# Designing a minibinder for TssE

The target is the type VI secretion system baseplate subunit TssE from Desulfobotulus.

Target sequence: MALFRKFSRAPGSLSEEQQEIKDIVEHLNAILNTKKHYGSPLGNLGMEDLSHYRSKAAIGNIIMEEIRYNIENFEPRLEIVSIEHLEKETPMHLFFRLSCRLLGRSQEMEVVFDSASSFFRLNQAGR

Starting binder sequence: MEAERREARRKLLNYLDLFVANAEKFRRKLRRGEISPEQAEDFIDILIYNAEQARKYFRRWREAA

The two are predicted to dock like this:
Amino acid sequence: MALFRKFSRAPGSLSEEQQEIKDIVEHLNAILNTKKHYGSPLGNLGMEDLSHYRSKAAIGNIIMEEIRYNIENFEPRLEIVSIEHLEKETPMHLFFRLSCRLLGRSQEMEVVFDSASSFFRLNQAGR
Amino acid sequence: MEAERREARRKLLNYLDLFVANAEKFRRKLRRGEISPEQAEDFIDILIYNAEQARKYFRRWREAA
């Protein structure tokens, strides 16, 4: 039987580690979306249907660069290990896996970019 | 109220720490000439965001006190 620590914590509280992860996720979502008032990452390329393979790959590279830029400059608690563009059959969304380290510990996050709204959603993977 | 005050103070400190880190990085890049005008605007926008969040949680902390 796997013993987990649910009984060792007060109801509604988070460990310091989990609070820091939550803060970082909230900050990343804010950072990635702060620039919506100044235009989309795709603003210079126009909004096109993502169903065309070459267009989607090129847009994927632009979005990965945007993710890397924002994290490296504005989230000092996190070190990027890799960003992987995940192939999905969706015309309006791009999916990425972000592998990173938080204070020396491996973390994985999932990032979804909605090309129609130019909105990012980042969550901790598999949770 | 006490839990709300502690959380507000923790959040305020979080955004103050981010503001200081981003401001120091921005100043360093400006001095070294290692930043484009577009990147500089990004730093300004992020500093404004950090400050707005700090003000929000300062007000919550003050009202809970």

All structures and binding effects described here come from computation, and none has been measured.

## Helix 2 near the target's Tyr69

The binder's Asp42, on helix 2, rests against the target's Lys35, Tyr69 and Phe74, forming a salt bridge with Lys35 and a hydrogen bond with Tyr69. What does Asp42Glu do to the starting design, which is the current lead?

The mutation is predicted to be harmless, with no gain, so it is not kept. Glu42 preserves the salt bridge and the hydrogen bond but leaves Phe74, and the binder's Gln39 loses touch with Tyr69. Keeping the polar links may be enough to make up for the looser packing.

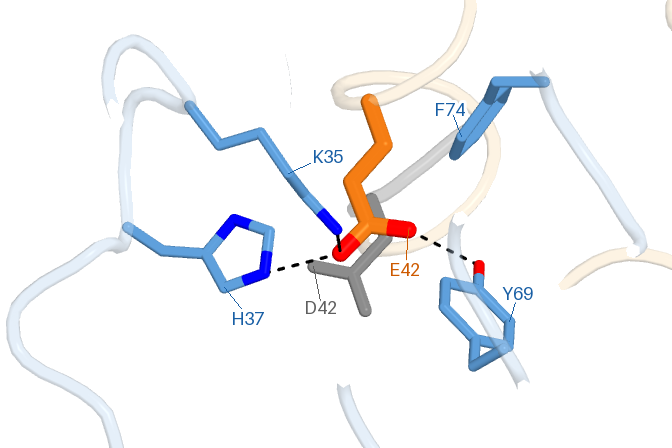
Asp42Glu is shown with the target's Lys35, His37, Tyr69 and Phe74, with the old side chain in gray, the new one in orange and target residues in blue. Each close-up shows one of several predicted models, with close polar atoms joined by dashes; only those that persist from model to model count as bonds in the text.

## Helix 1 and the surface facing it

On helix 1, the binder's Arg10 forms a salt bridge with the target's Asp23. How does Arg10Lys, which keeps the positive charge, compare?

This design underperforms the current lead in silico. Its position on the target is too uncertain to read contacts from. Charge alone seems insufficient, perhaps because lysine lacks the reach and the broad hydrogen-bonding tip of arginine.

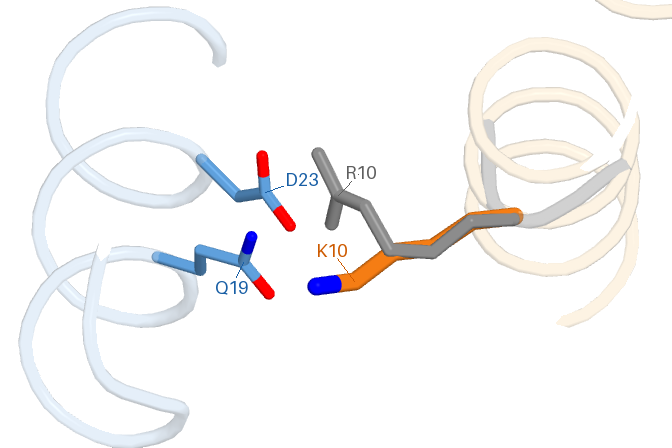
Arg10Lys is laid onto the earlier design's pose, beside the target's Gln19 and Asp23.

What if Arg10Gln puts a neutral, polar side chain in place of the arginine that pairs with the target's Asp23?

The change is predicted to be harmful, and again no reliable binding pose emerges. Glutamine can form hydrogen bonds, but it is shorter and cannot make a salt bridge, which may leave this part of the helix poorly anchored.

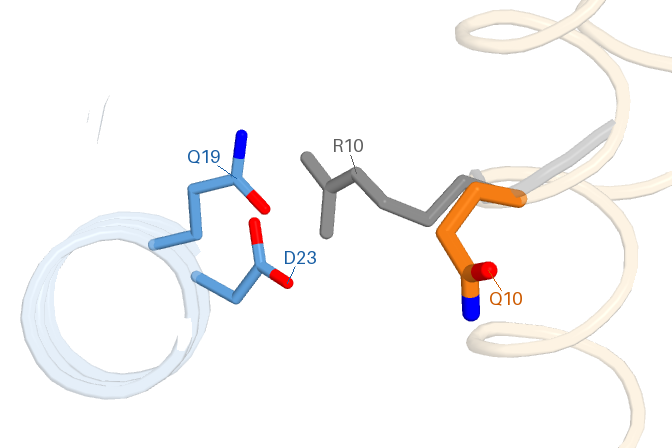
Arg10Gln is laid onto the earlier design's pose, near the target's Gln19 and Asp23.

Arg10Glu reverses the charge on the same partner of the target's Asp23. How does this design fare?

It underperforms in silico, and its placement is also uncertain. A carboxylate would be expected to repel Asp23. Since positive, neutral and negative replacements all fall short, the position probably depends on arginine's shape as well as its charge, and Arg10 stays.

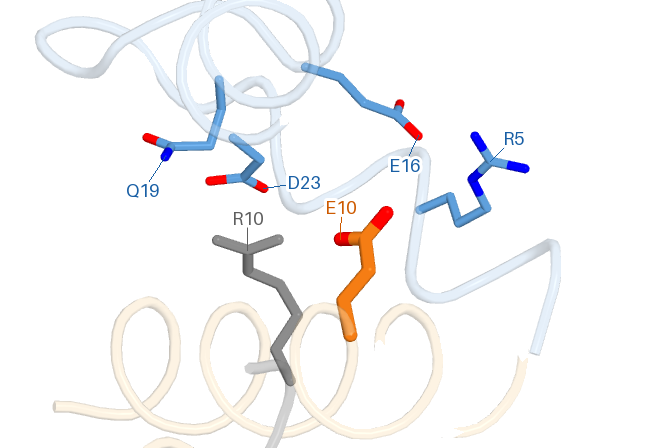
Arg10Glu is shown with the target's Arg5, Glu16, Gln19 and Asp23.

The binder's Tyr15, also on helix 1, only grazes the target's His27. What follows from Tyr15Gln?

The mutation is predicted to be harmless, and the current lead is unchanged. Gln15 has no lasting contact with the target. Elsewhere, the binder's Asn14 settles against Asp23, while its Asp42 loses both packing and salt bridge with Lys35. The tyrosine ring apparently contributes little to the interface.

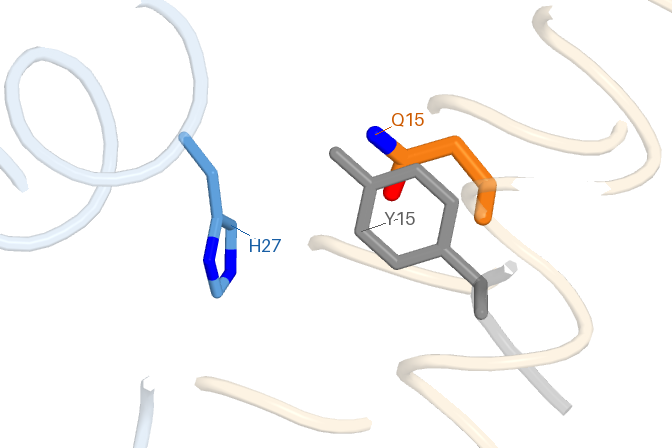
Tyr15Gln is shown beside the target's His27.

Farther along helix 1, Lys25 hydrogen-bonds to the backbone of the target's Glu72 and Asn73 and lies against Asn73. What is the effect of Lys25Tyr?

In silico, the design underperforms the current lead. No dependable pose is available to show why. One possibility is that a bulky, rigid ring fits poorly where a slender, flexible side chain reaches toward the target's backbone.

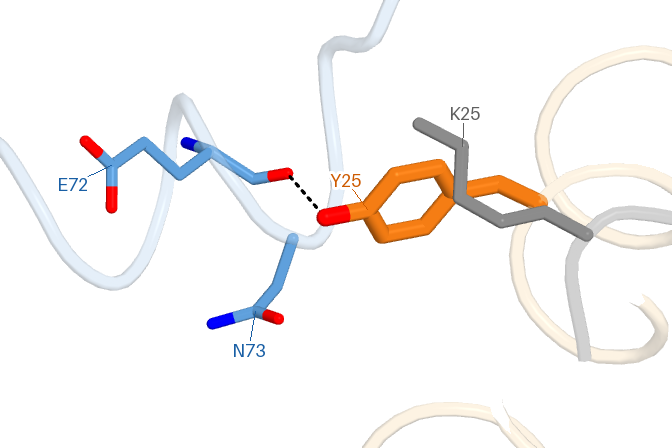
Lys25Tyr is shown with the target's Glu72 and Asn73.

And what about Lys25Gln, which replaces the same hydrogen-bond donor to the target's Glu72 and Asn73 with an amide?

This one performs on a par with the current lead in silico and is not adopted. Gln25 merely brushes Asn73. The binder's Arg10 gains a hydrogen bond to Gln19 and its Glu38 meets Tyr38, while its Leu18 parts from Pro76. The lysine's hydrogen bonds therefore look dispensable, suggesting that tyrosine's difficulty lies in its bulk or rigidity.

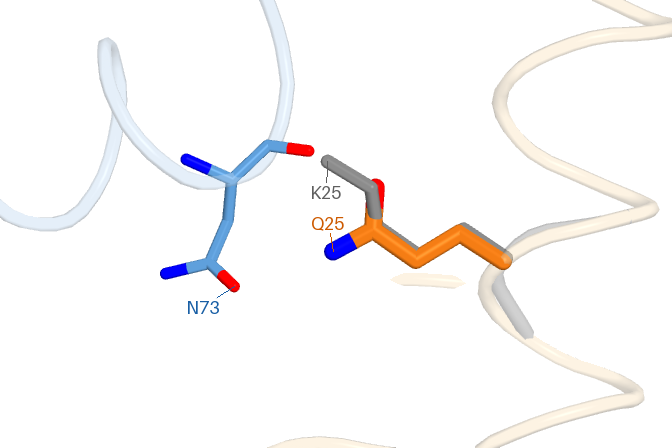
Lys25Gln is shown near the target's Asn73, with the old binder laid onto the new pose.

The binder's Lys11 makes salt bridges from helix 1 to the target's Asp23 and Glu26. What happens when Lys11Gln removes its charge?

The mutation is predicted to be harmless, although the design's pose is uncertain, so the result deserves caution. Glutamine cannot form those salt bridges, and they may matter less than the one from Arg10. With no gain to be had, Lys11 remains.

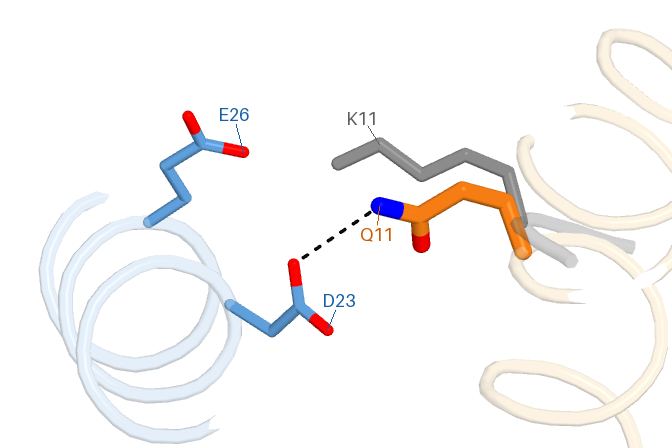
Lys11Gln is shown with the target's Asp23 and Glu26.

## The middle of the interface

On helix 2, Ile46 nestles against the target's Ile31, Thr34 and Phe74. How does Ile46Val, which trims away one carbon, affect the design?

It outperforms the current lead in silico by a wide margin and takes its place. Of those partners, Val46 keeps only Phe74, and the binder's Asn14 now packs against Asp23. The lost contacts do not explain the gain. A smaller hydrophobic side chain may relieve crowding and let both helices sit more comfortably on the target.

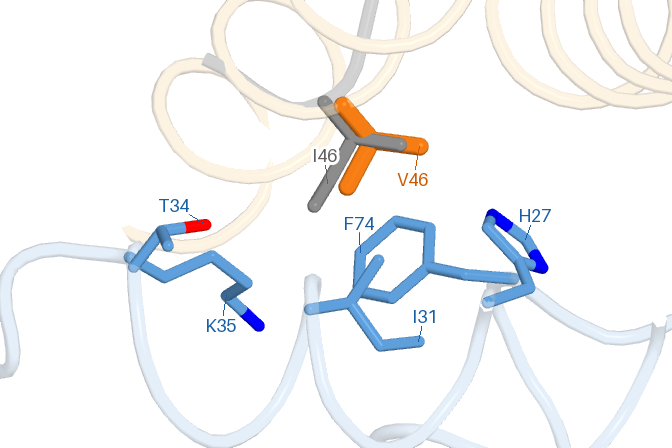
Ile46Val is shown with the target's His27, Ile31, Thr34, Lys35 and Phe74.

In the current lead, Asn14 on helix 1 lies against the target's Asp23 and hydrogen-bonds to Arg77. What does Asn14Ser do?

The mutation is predicted to be very harmful. Ser14 scarcely reaches either residue, and on helix 2 the binder's Tyr49 and Asn50 lose their packing and hydrogen bond, respectively, with the target's His27. Serine is probably too short to span the gap that asparagine fills, and the disturbance seems to spread to the other helix. Asn14 is retained.

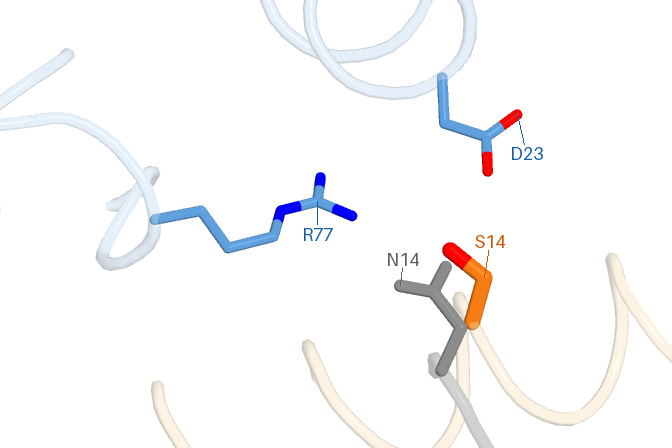
Asn14Ser is shown with the target's Asp23 and Arg77.

With Val46 in place, the binder's Asp42 still touches the target's Lys35, Tyr69 and Phe74, with its salt bridge to Lys35 and hydrogen bond to Tyr69. How does Asp42Glu fare in this setting?

Here the design underperforms in silico, and Asp42 stays. Glu42 packs against and hydrogen-bonds to His37 and Tyr69, giving up Lys35 and Phe74, and the binder's Gln39 again leaves Tyr69. In the starting design, glutamate keeps the salt bridge, whereas here the longer side chain seems to be steered elsewhere. A mutation that is neutral in one background can carry a cost in another.

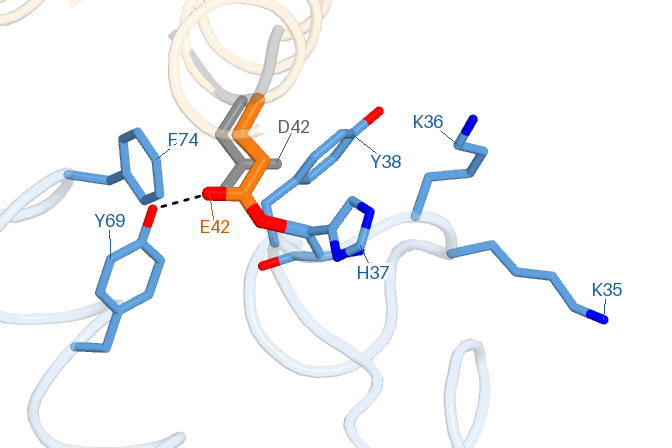
Asp42Glu is shown with the target's Lys35, Lys36, His37, Tyr38, Tyr69 and Phe74.

## The margins of the interface

Gln53, on the binder's helix 2, has no persistent contact with the target. What comes of Gln53Glu?

The mutation is predicted to be helpful, and this design becomes the current lead. Glu53 makes no steady contact either, but the other end of the helix engages a target loop. The binder's Glu38 packs against Tyr38, its Gln39 meets Gly39, and its Asp42 hydrogen-bonds to the backbone of Tyr38 while ceasing to pack against Tyr69. The effect is presumably indirect, perhaps through the binder's charge balance or helix stability.

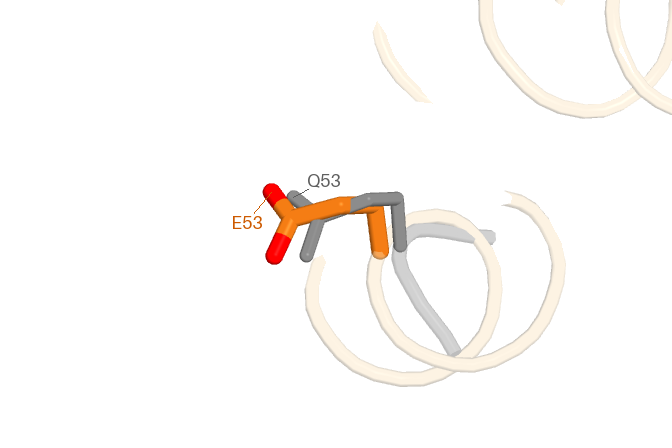
Gln53Glu is shown with no target residue close enough to be drawn.

The binder's Glu24, on helix 1, also has no stable partner on the target. What does reversing its charge with Glu24Arg do?

In silico, the design neither outperforms nor underperforms the current lead, and the mutation is dropped. Arg24 finds no lasting partner, which suggests that the target is largely indifferent to the charge here.

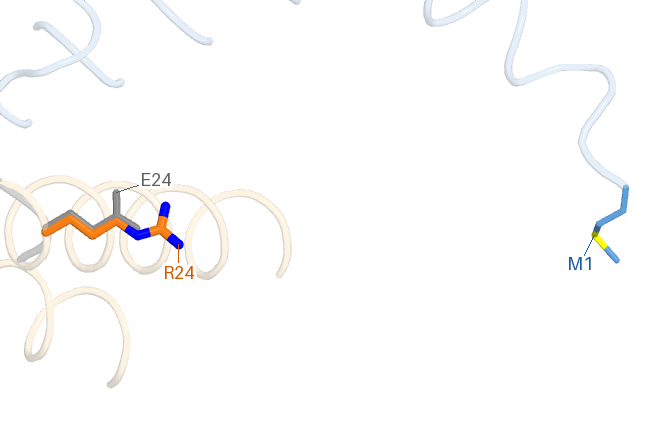
Glu24Arg is shown with the target's Met1.

How does Glu24Asn, a shorter and neutral replacement for the same unpaired glutamate, compare?

It too is predicted to be harmless, without displacing the current lead. Asn24 forms no consistent contact with the target. Acidic, basic and neutral side chains all fare alike, as expected for a position outside the binding surface.

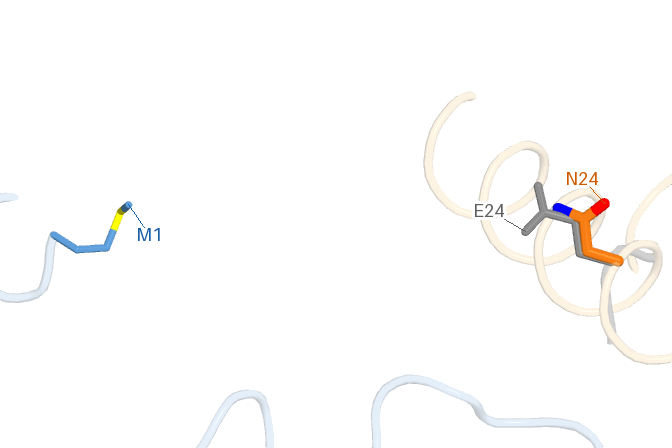
Glu24Asn is shown with the target's Met1.

## Helix 2 opposite the target's His27 and Phe74

In the current lead, the binder's Asn50 makes only glancing contact with the target's His27. What is the result of Asn50His?

The design outperforms the current lead in silico, so His50 is carried forward. The new side chain both packs against His27 and hydrogen-bonds to it, while the binder's Tyr49 shifts from His27 to Ile31. The imidazole ring likely helps by offering more surface and reach while keeping the ability to hydrogen-bond.

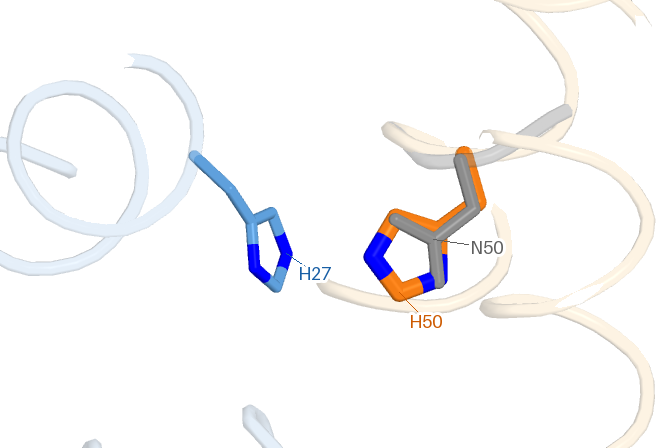
Asn50His is shown beside the target's His27.

The binder's Phe43 rests against the target's Asn73 and Phe74. How does the design respond to Phe43Glu?

The mutation is predicted to be severely harmful and is not kept. Glu43 still touches Phe74 but loses Asn73. The binder's Lys29 gains a hydrogen bond to Asn73, yet its Asn14 no longer packs against Asp23, and its Gln39 and Asp42 lose their contacts with Gly39. A charged carboxylate is probably a poor substitute for an aromatic ring beside Phe74, and the mismatch appears to loosen both helices.

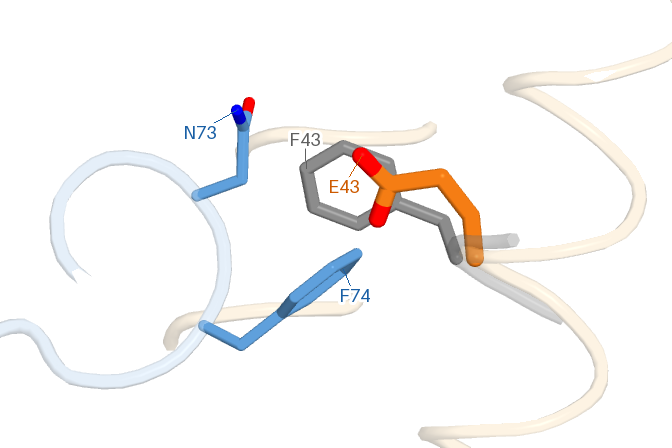
Phe43Glu is shown with the target's Asn73 and Phe74.

## What TssE wants from a binder

The best design combines Ile46Val, Asn50His and Gln53Glu. It far outperforms the starting design in silico, and its interface is predicted with confidence.

Final binder sequence: MEAERREARRKLLNYLDLFVANAEKFRRKLRRGEISPEQAEDFIDVLIYHAEEARKYFRRWREAA

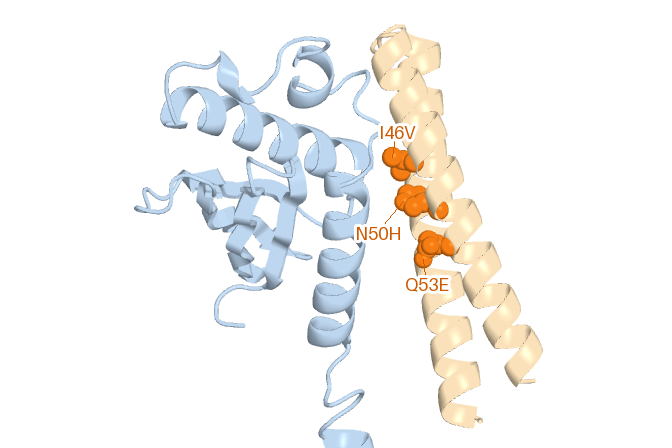
The whole final complex is shown with the target in pale blue, the binder in pale orange and the side chains that differ from the start as orange spheres.

On helix 1, the predictions favor arginine at position 10, paired with the target's Asp23, and asparagine at 14, reaching both Asp23 and Arg77. The binder's Leu18, Ala21 and Asn22 cover the target's surface around Phe74, Pro76 and Arg77, though their importance is untested. Binder positions 15 and 24 accept the polar replacements tried, position 25 accepts glutamine, and position 11 may do so too.

On helix 2, the predictions favor a hydrophobic pair against the target's Phe74, with an aromatic ring at 43 and a compact valine at 46. They also favor a short aspartate at 42, bonding to the target's Tyr69 and the backbone of Tyr38 and Gly39, histidine at 50 opposite His27, and glutamate at 53 despite its lack of direct contact.

The changes to avoid, according to the predictions, are replacing the binder's Arg10 even with lysine, shortening Asn14, placing a bulky ring at 25, lengthening Asp42 once Val46 is present, and putting an acidic side chain at 43.